The target is a DUF4376 domain-containing protein from Roseomonas.

Target sequence: MASTTYAIIATRKQTIDGIEYLKDDVVTTVLWDGKSEYEAGAYQRLELIKPGWTVIDGKLAELPPAPPAGTAAPIRVIRSLAFRDRLAQAKQEAISVAAMQAATAGDGALLTFMLNQAAAAETNLDDPRVQLGINALRGAGLITQAEATALRADGTPDEAA

Starting minibinder sequence: MEVLKLTPEEFEEYLKKRGYKKSGTELAKSKRYEMYEYKNSKGKRLAALYDKKKDIYQVAEVD

In silico complex, binder last:
């Protein structure tokens, strides 16, 4: 049976493991076949991530239409080091320390996100997991909203893979 | 996930017993901290944060 990606969505404002989620925020994603028994948490729901949809500003949203033919497409896949370099070096370090501190307190989600992102050669800015990671950084107070916006911005030619 | 605090000697023994080697992925490096990923032959991943001031590793298996 093929599994597809489902979003776990907060049905109300809540804090999960020190990370604030607003109503309709995507908390995480899961691979699920739609048939096996799956137990969502309290105040959470499952929603299929449809083709052409992703997580934008923490919520499921449809990707913008492709540009007209002959128009340069925005750069949405960048080198993973370029992604991290969007944050000051001191901020990158502070995030790494905070991720280990959260893991010590029993919450490894941020550390896992950071390892996955750092180990990949490229970062796809439209990947729901990348968007969830940015949302988690902001929700944990580790980056500002302005920094989160900067992390989500289109790639420059210098950042392109 | 569980985080262990290890002295440098304990960390080296931990790596040897579990077959972990540096993967080449660096997560942080500064005057005080270094953080690296390690992998073993089973594909398990380890994050290790070294505090140079306290001379202590904090390690977590991430998977």
């Amino acid at each position: 049976m093929a599994s597809t990606t489902y979003a776990i969505i907060a049905t109300r404002k809540q804090t999960i493991d020190g990370i604030e989620y607003l109503k309709d925020d995507v908390v995480t994603t899961v691979l699920w076949d739609g048939k096996s028994e799956y137990e969502a948490g309290a105040y959470q729901r499952l929603e299929l991530i449809k083709p052409g949809w992703t997580v934008i500003d923490g919520k499921l949203a449809e990707l913008p239409p492709a540009p007209p033919a002959g128009t340069a497409a925005p750069i949405r896949v960048i080198r993973s080091l370029a992604f991290r370099d969007r944050l000051a070096q001191a901020k990158q370090e502070a995030i790494s320390v905070a991720a280990m501190q959260a893991a010590t307190a029993g919450d490894g989600a941020l550390l896992t996100f950071m390892l996955n992102q750092a180990a990949a050669a490229e970062t796809n800015l439209d990947d729901p997991r990348v968007q969830l990671g940015i949302n988690a950084l902001r929700g944990a107070g580790l980056i500002t909203q302005a920094e989160a916006t900067a992390l989500r911005a289109d790639g420059t030619p210098d950042e392109a893979a | 996930m569980e985080v262990l605090k290890l002295t440098p000697e304990e960390f080296e023994e931990y790596l040897k017993k579990r077959g972990y080697k540096k993967s080449g992925t660096e997560l942080a490096k500064s005057k005080r901290y270094e953080m690296y990923e390690y992998k073993n032959s089973k594909g398990k991943r380890l994050a290790a944060l070294y505090d140079k001031k306290k001379d202590i590793y904090q390690v977590a298996e991430v998977d």

Every structure and binding outcome described here comes from computational prediction, and none has been measured.

## Variant 1: L49I+Q58N

The L49I+Q58N variant of the binder is predicted to lose a great deal of affinity. In the starting design, L49 on strand 4 and Q58 on strand 5 both rest against target M100, and Q58 hydrogen-bonds to target T104. The variant cannot be placed reliably, so there are no new contacts to read. Isoleucine branches closer to the backbone and asparagine has a shorter reach, and either could spoil the fit around that methionine.

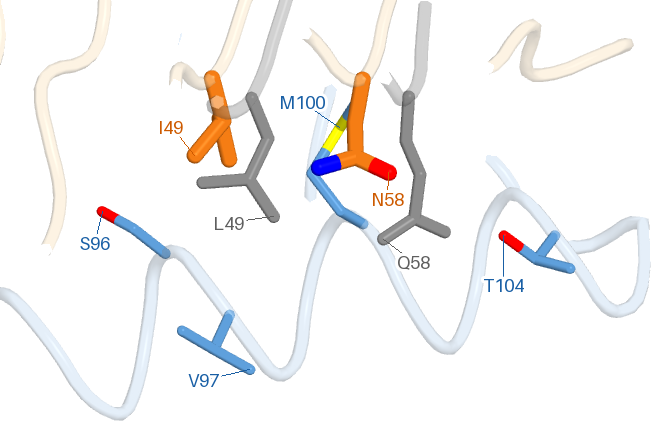
L49I+Q58N beside target S96, V97, M100 and T104, with old side chains gray, new ones orange and target residues blue. Each close-up shows one of several predicted models, with close polar atoms joined by dashes; the text counts only contacts that most of the models share.

## Variant 2: S30L+E37D

S30L+E37D is likely to be very detrimental to binding relative to the running best, still the starting design. Binder S30, in a loop, hydrogen-bonds to target E93, while binder E37 on strand 3 lies against target L115. Leucine has no hydroxyl for that bond, and aspartate offers less aliphatic chain to the target leucine. Either might matter, but the modelled complex is too uncertain to say.

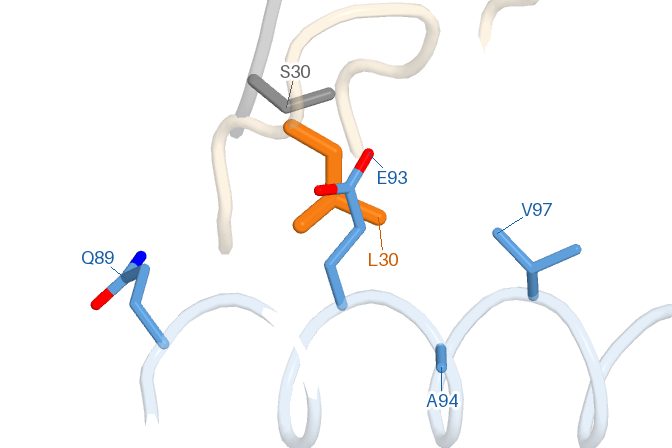
S30L near target Q89, E93, A94 and V97, with the variant superimposed on the earlier pose.

## Variant 3: L49I+A60L

As far as predicted binding goes, L49I+A60L is strongly detrimental. Binder L49 sits against target M100, and binder A60 on strand 5 just reaches target M100 and L111. No dependable binding mode emerges afterward. Leucine may be too large for the space at position 60, although L49I, shared with variant 1, is also suspect.

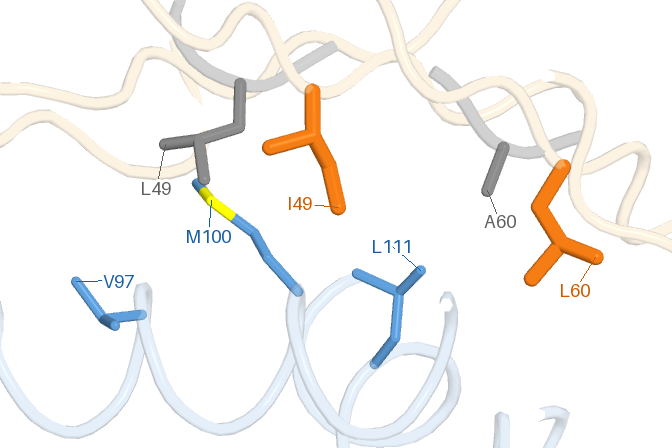
L49I+A60L with target V97, M100 and L111.

## Variant 4: V3I+T25Y

The V3I+T25Y variant loses much of its computed affinity. Both positions are in binder loops, where V3 nestles among target M100, A103 and T104, and T25 meets target A118. Both substitutions add bulk, so crowding is plausible, but without a trustworthy placement it cannot be traced to either site.

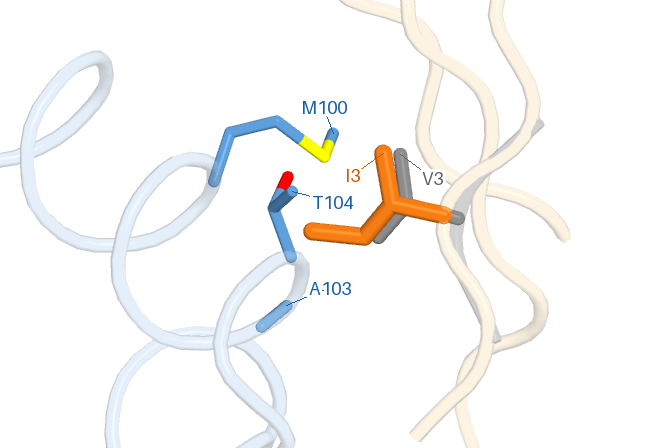
V3I beside target M100, A103 and T104, with the variant overlaid on the earlier pose.

## Variant 5: K29Q+A47L

Relative to the running best, K29Q+A47L is expected to harm binding severely. Binder K29 on strand 2 only grazes target Q89, whereas binder A47 on strand 4 sits directly against target L111. The variant's own contacts are uncertain. A leucine in place of that alanine could hold the sheet away from the target helix, though K29Q may also contribute.

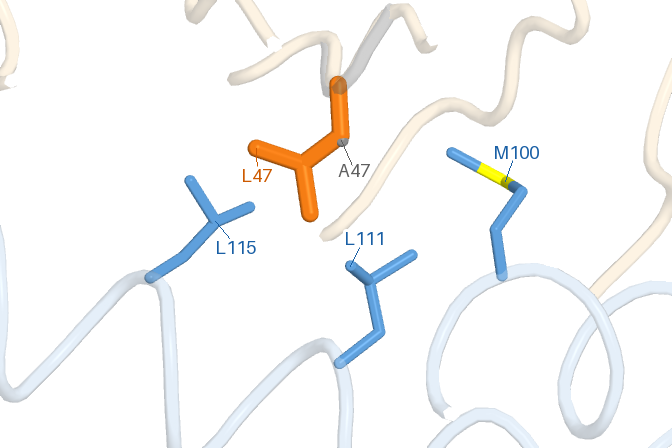
A47L among target M100, L111 and L115, with the variant superimposed on the earlier pose.

## Variant 6: R45V

For binding the target, R45V is predicted to be highly detrimental. Binder R45 reaches from strand 4 to hydrogen-bond with target N116, and with valine there the binder finds no convincing placement. This substitution stands alone, so the loss belongs to position 45. The simplest inference is that the site needs the reach and polar tip that valine lacks.

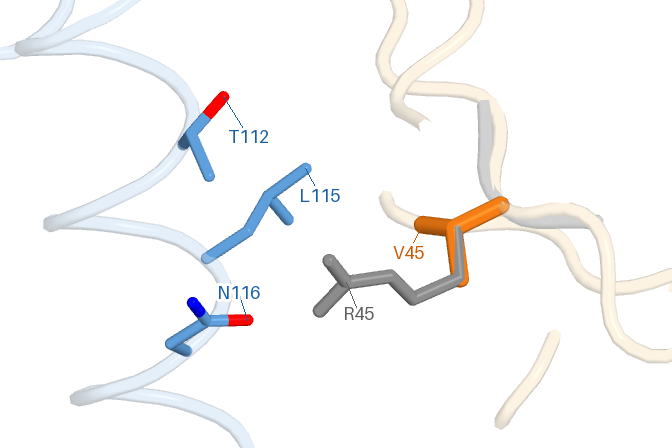
R45V near target T112, L115 and N116, with the variant overlaid on the earlier pose.

## Variant 7: E26Y+E37A

The E26Y+E37A variant roughly keeps its predicted affinity, and the starting design remains the running best. Binder loop residue 26 hydrogen-bonds to target R84 through its backbone, a bond tyrosine retains. Alanine at binder position 37 hardly reaches target L115. Binder A47 picks up that leucine, while binder T25 loses target A118 and binder L27 loses target M114 and L115. The glutamate at 37 seems dispensable, unless the two substitutions offset each other.

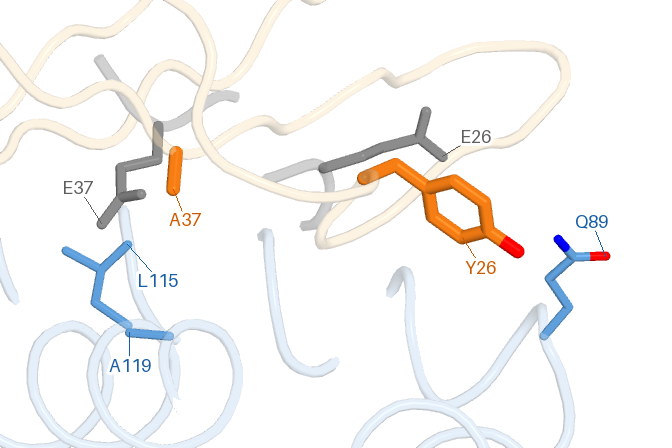
E26Y+E37A with target Q89, L115 and A119.

## Variant 8: E37M+K39R

E37M+K39R is predicted to be highly beneficial relative to the running best, and both strand 3 substitutions are carried forward. Binder M37 keeps the glutamate's contact with target L115 and adds target A119. Binder R39 brushes the same alanine, where lysine had no lasting contact. Binder A47 also gains target L115, although binder M1, T25 and L27 let go of target A103, A118 and M114, respectively. A flexible, nonpolar methionine should suit this hydrophobic patch better than a carboxylate, but its share cannot be separated from the arginine's.

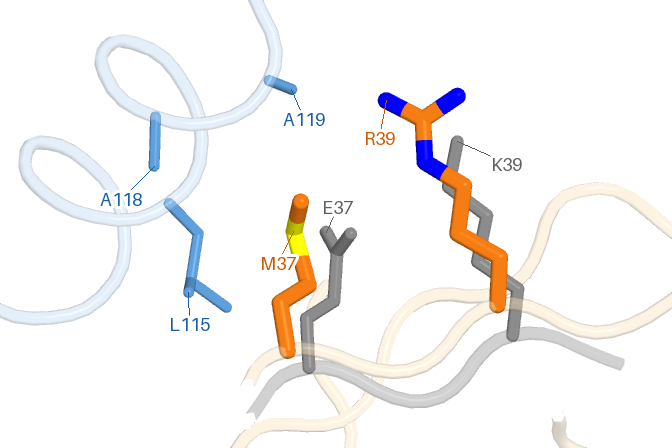
E37M+K39R beside target L115, A118 and A119.

## Variant 9: T25I

As far as modelled binding goes, T25I is beneficial, and it joins the running best. Just before this substitution, binder T25 hydrogen-bonds to target R84. Isoleucine gives up that bond and settles against target A118. It keeps threonine's β-branched shape, so the gain suggests that nonpolar contact is worth more at this loop position than the hydrogen bond.

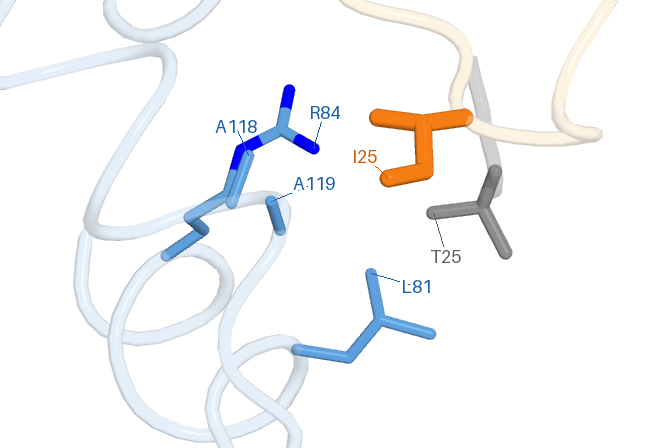
T25I with target L81, R84, A118 and A119.

## Variant 10: E9K

The E9K variant is expected to keep about the same affinity, and it is not carried forward. Position 9 lies on the binder's first helix, where neither glutamate nor lysine makes a persistent contact with the target. That is presumably why even a charge reversal matters so little.

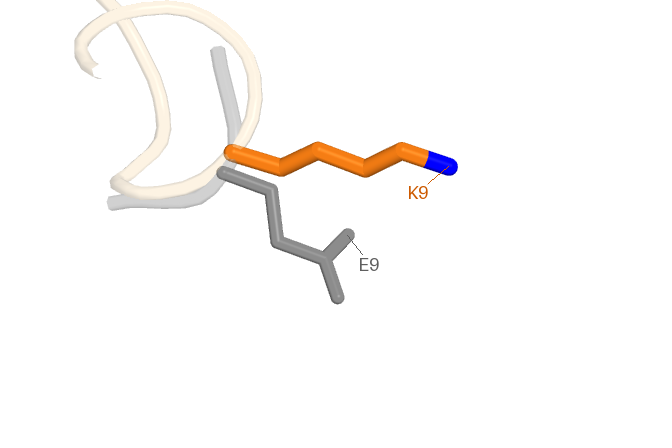
E9K on the binder, with no target residue near enough to draw.

## Variant 11: Y14F+S30G

Y14F+S30G is likely, by prediction, to improve on the running best, and both substitutions are kept. Binder position 14, on helix 1, stays out of the interface, and position 30 only skims target E93 as either serine or glycine. The contacts change elsewhere. Binder L27 gains target M114 and L115 while losing its backbone hydrogen bond to target S96, binder M1 trades target L111 for A103, and binder A28 leaves target E93. Glycine may let the loop settle differently, but the local contacts do not explain the gain or assign it to one substitution.

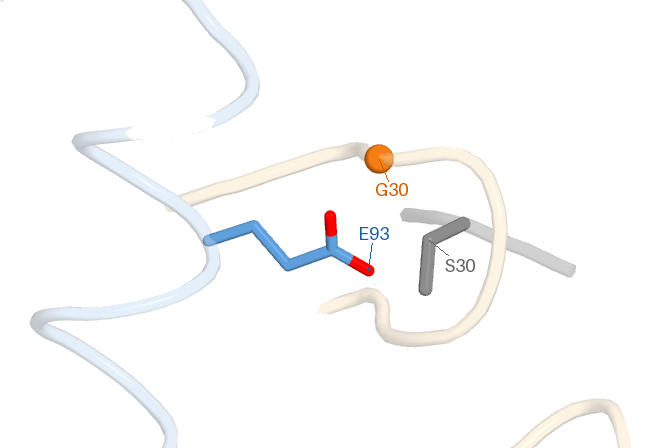
S30G next to target E93.

## Variant 12: K5T+E26V

For binding the target, K5T+E26V is computed to be beneficial, and this variant becomes the running best. Binder position 5 on strand 1 has no stable target contact before or after, and binder V26 stays at the fringe of target R84, as the glutamate does. Two charged side chains become β-branched ones, but the contacts offer no explanation for the improvement.

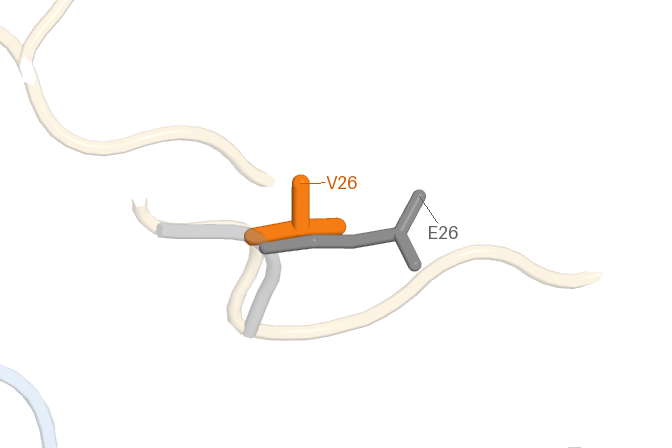
E26V on the binder, with no target residue close enough to be shown.

## Variant 13: L49F+A60V

The L49F+A60V variant suffers a large predicted loss of affinity. Binder F49 meets target V97 and M100 just as leucine does, and binder V60 turns alanine's glancing contact with target M100 and L111 into a full one. However, binder A28, R45 and V62 lose their contacts with target Q92, L115 and T112, respectively. Extra bulk in the middle of the sheet may lift the surrounding residues away, a reading that also fits variant 3.

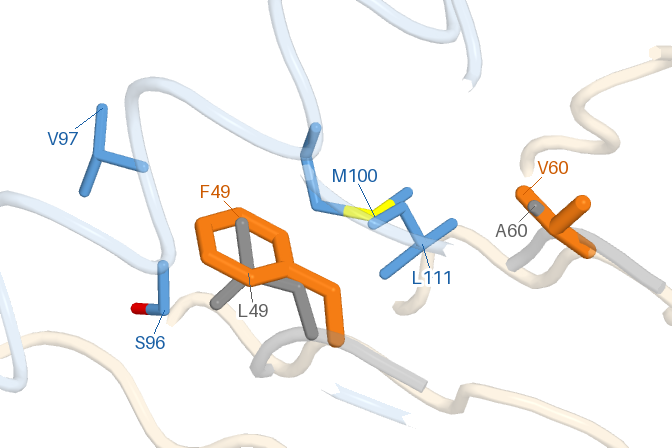
L49F+A60V against target S96, V97, M100 and L111.

## Variant 14: G30H+M37I

Relative to the running best, G30H+M37I is expected to be detrimental to binding. Binder H30 engages target Q89, A90 and E93, much more than glycine does, but binder I37 holds only target L115 and misses the methionine's contact with A119. Binder L27 exchanges target L115 and A118 for R84, and binder M1 loses target A103. Either the shorter reach at 37 or a loop displaced by histidine could be responsible.

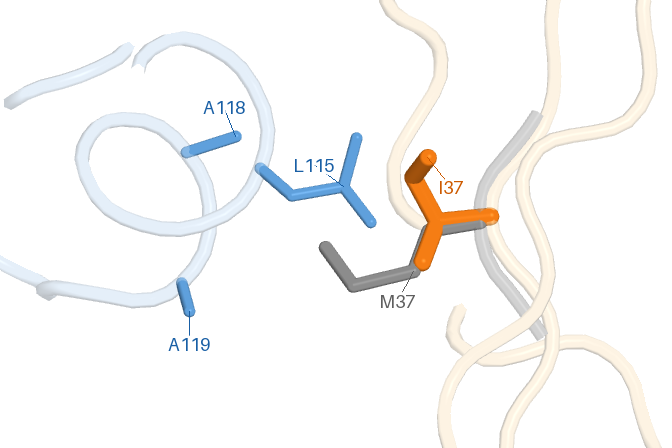
M37I beside target L115, A118 and A119.

## Variant 15: Y33P

As far as predicted binding goes, Y33P is severely detrimental. Binder Y33 on strand 3 lies across target E93 and V97 and makes a backbone hydrogen bond to that glutamate. The proline variant yields no reliable complex. Proline removes both the aromatic ring and the backbone NH, and it fits poorly in a strand, so the damage may extend to the binder's fold.

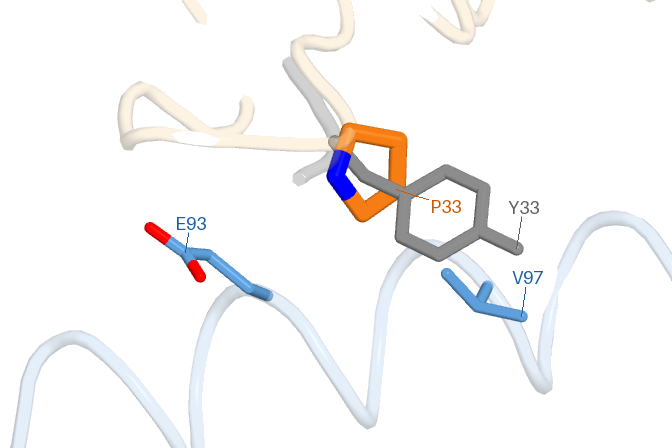
Y33P with target E93 and V97.

## Variant 16: M1L+L27K

The M1L+L27K variant loses affinity sharply in the prediction. Binder L27 on strand 2 covers target M114, L115 and A118, whereas lysine leaves that patch and makes only faint contact with target R84 and Q92. At the binder's N-terminus, leucine keeps target A103 but loses G108. Binder R45 and V62 also come away from target L115 and T112, respectively. The cost of burying a charge on a hydrophobic surface makes L27K the likelier cause, though it is not tested alone.

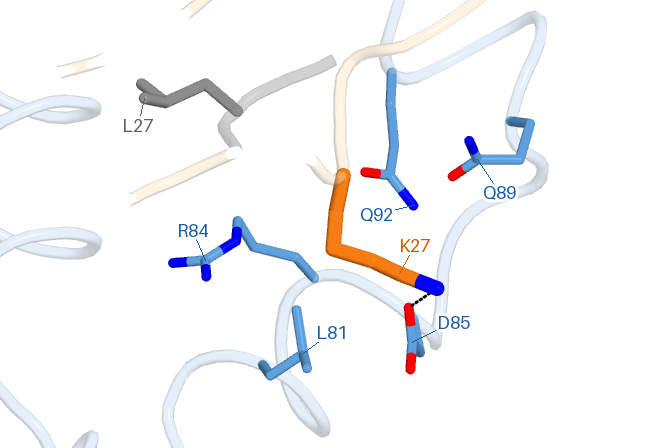
L27K near target L81, R84, D85, Q89 and Q92, with the old binder superimposed on the new pose.

## Variant 17: M35F+R39K

M35F+R39K is predicted to weaken binding relative to the running best. Binder M35 on strand 3 fits among target S96, M100 and L111, and phenylalanine keeps S96 and L111 but swaps M100 for M114. Returning binder position 39 to lysine removes its light contact with target A119. A rigid ring may follow this surface less well than methionine, or the arginine may matter more than its contact suggests.

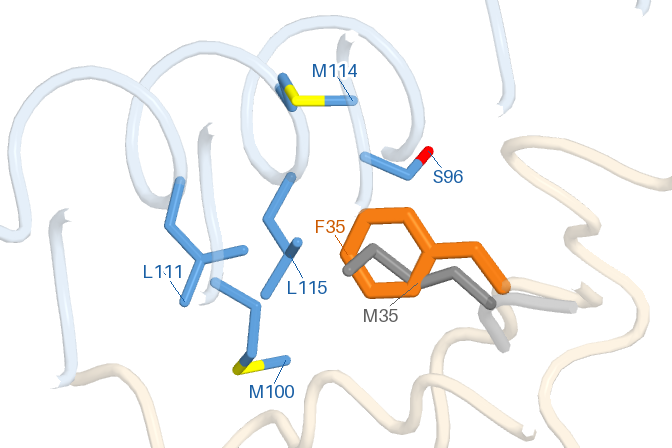
M35F among target S96, M100, L111, M114 and L115.

## Variant 18: V62Y

For binding the target, V62Y is modelled as detrimental. On binder strand 5, tyrosine retains valine's contacts with target T112 and L115, and it also lies against target N116 and hydrogen-bonds to it. Yet binder L27 loses target L115, and binder M1 shifts from target A103 and G108 to L111. The larger side chain appears to make its local gains at the expense of how the whole binder sits.

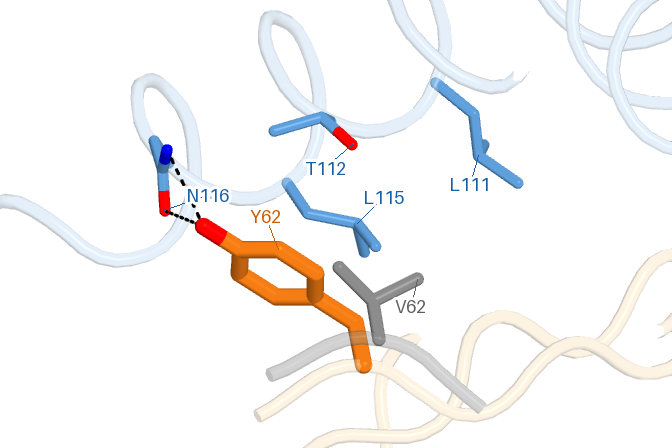
V62Y beside target L111, T112, L115 and N116.

## The final design and what the target wants

The best design overall is variant 12, which carries K5T+Y14F+T25I+E26V+S30G+E37M+K39R and is predicted, with a confidently modelled interface, to bind far better than the start.

Final sequence: MEVLTLTPEEFEEFLKKRGYKKSGIVLAKGKRYEMYMYRNSKGKRLAALYDKKKDIYQVAEVD

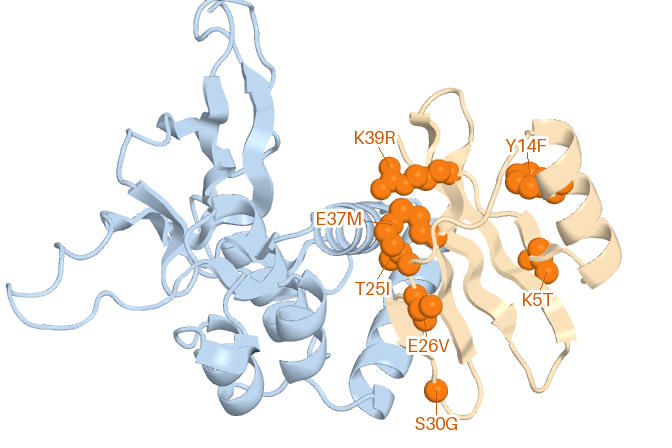
The whole final complex, with the target pale blue, the binder pale orange and side chains that differ from the start as orange spheres.

The predictions favor a binder sheet that lays a mostly nonpolar face across the target's helices. The target patch of M114, L115, A118 and A119 is best served by aliphatic or methionine side chains, here binder I25, L27 and M37, with R39 alongside. Of these, only the isoleucine is supported by a single substitution. Around target V97, M100 and L111, the favored arrangement is binder M35 and L49 with small alanines at 47 and 60. Binder V3 and Q58 also flank target M100, and binder M1 covers target A103 and G108.

At the polar edges, the predictions favor keeping binder R45 for its hydrogen bond to target N116, and binder Y33 for its contact with target E93 and V97. The backbones of binder R32 and Y33 both bond to that glutamate. A compact valine does better than tyrosine at binder position 62, and glycine at 30 belongs to a favorable pair.

The predictions argue against proline at binder position 33 and valine at 45. With the caution due to paired substitutions, they also disfavor a charge at 27, large residues at 30, and added bulk or altered branching at 35, 47, 49 and 60. A side chain that gains contacts of its own can still lower predicted affinity, so each is best judged by how the rest of the interface responds.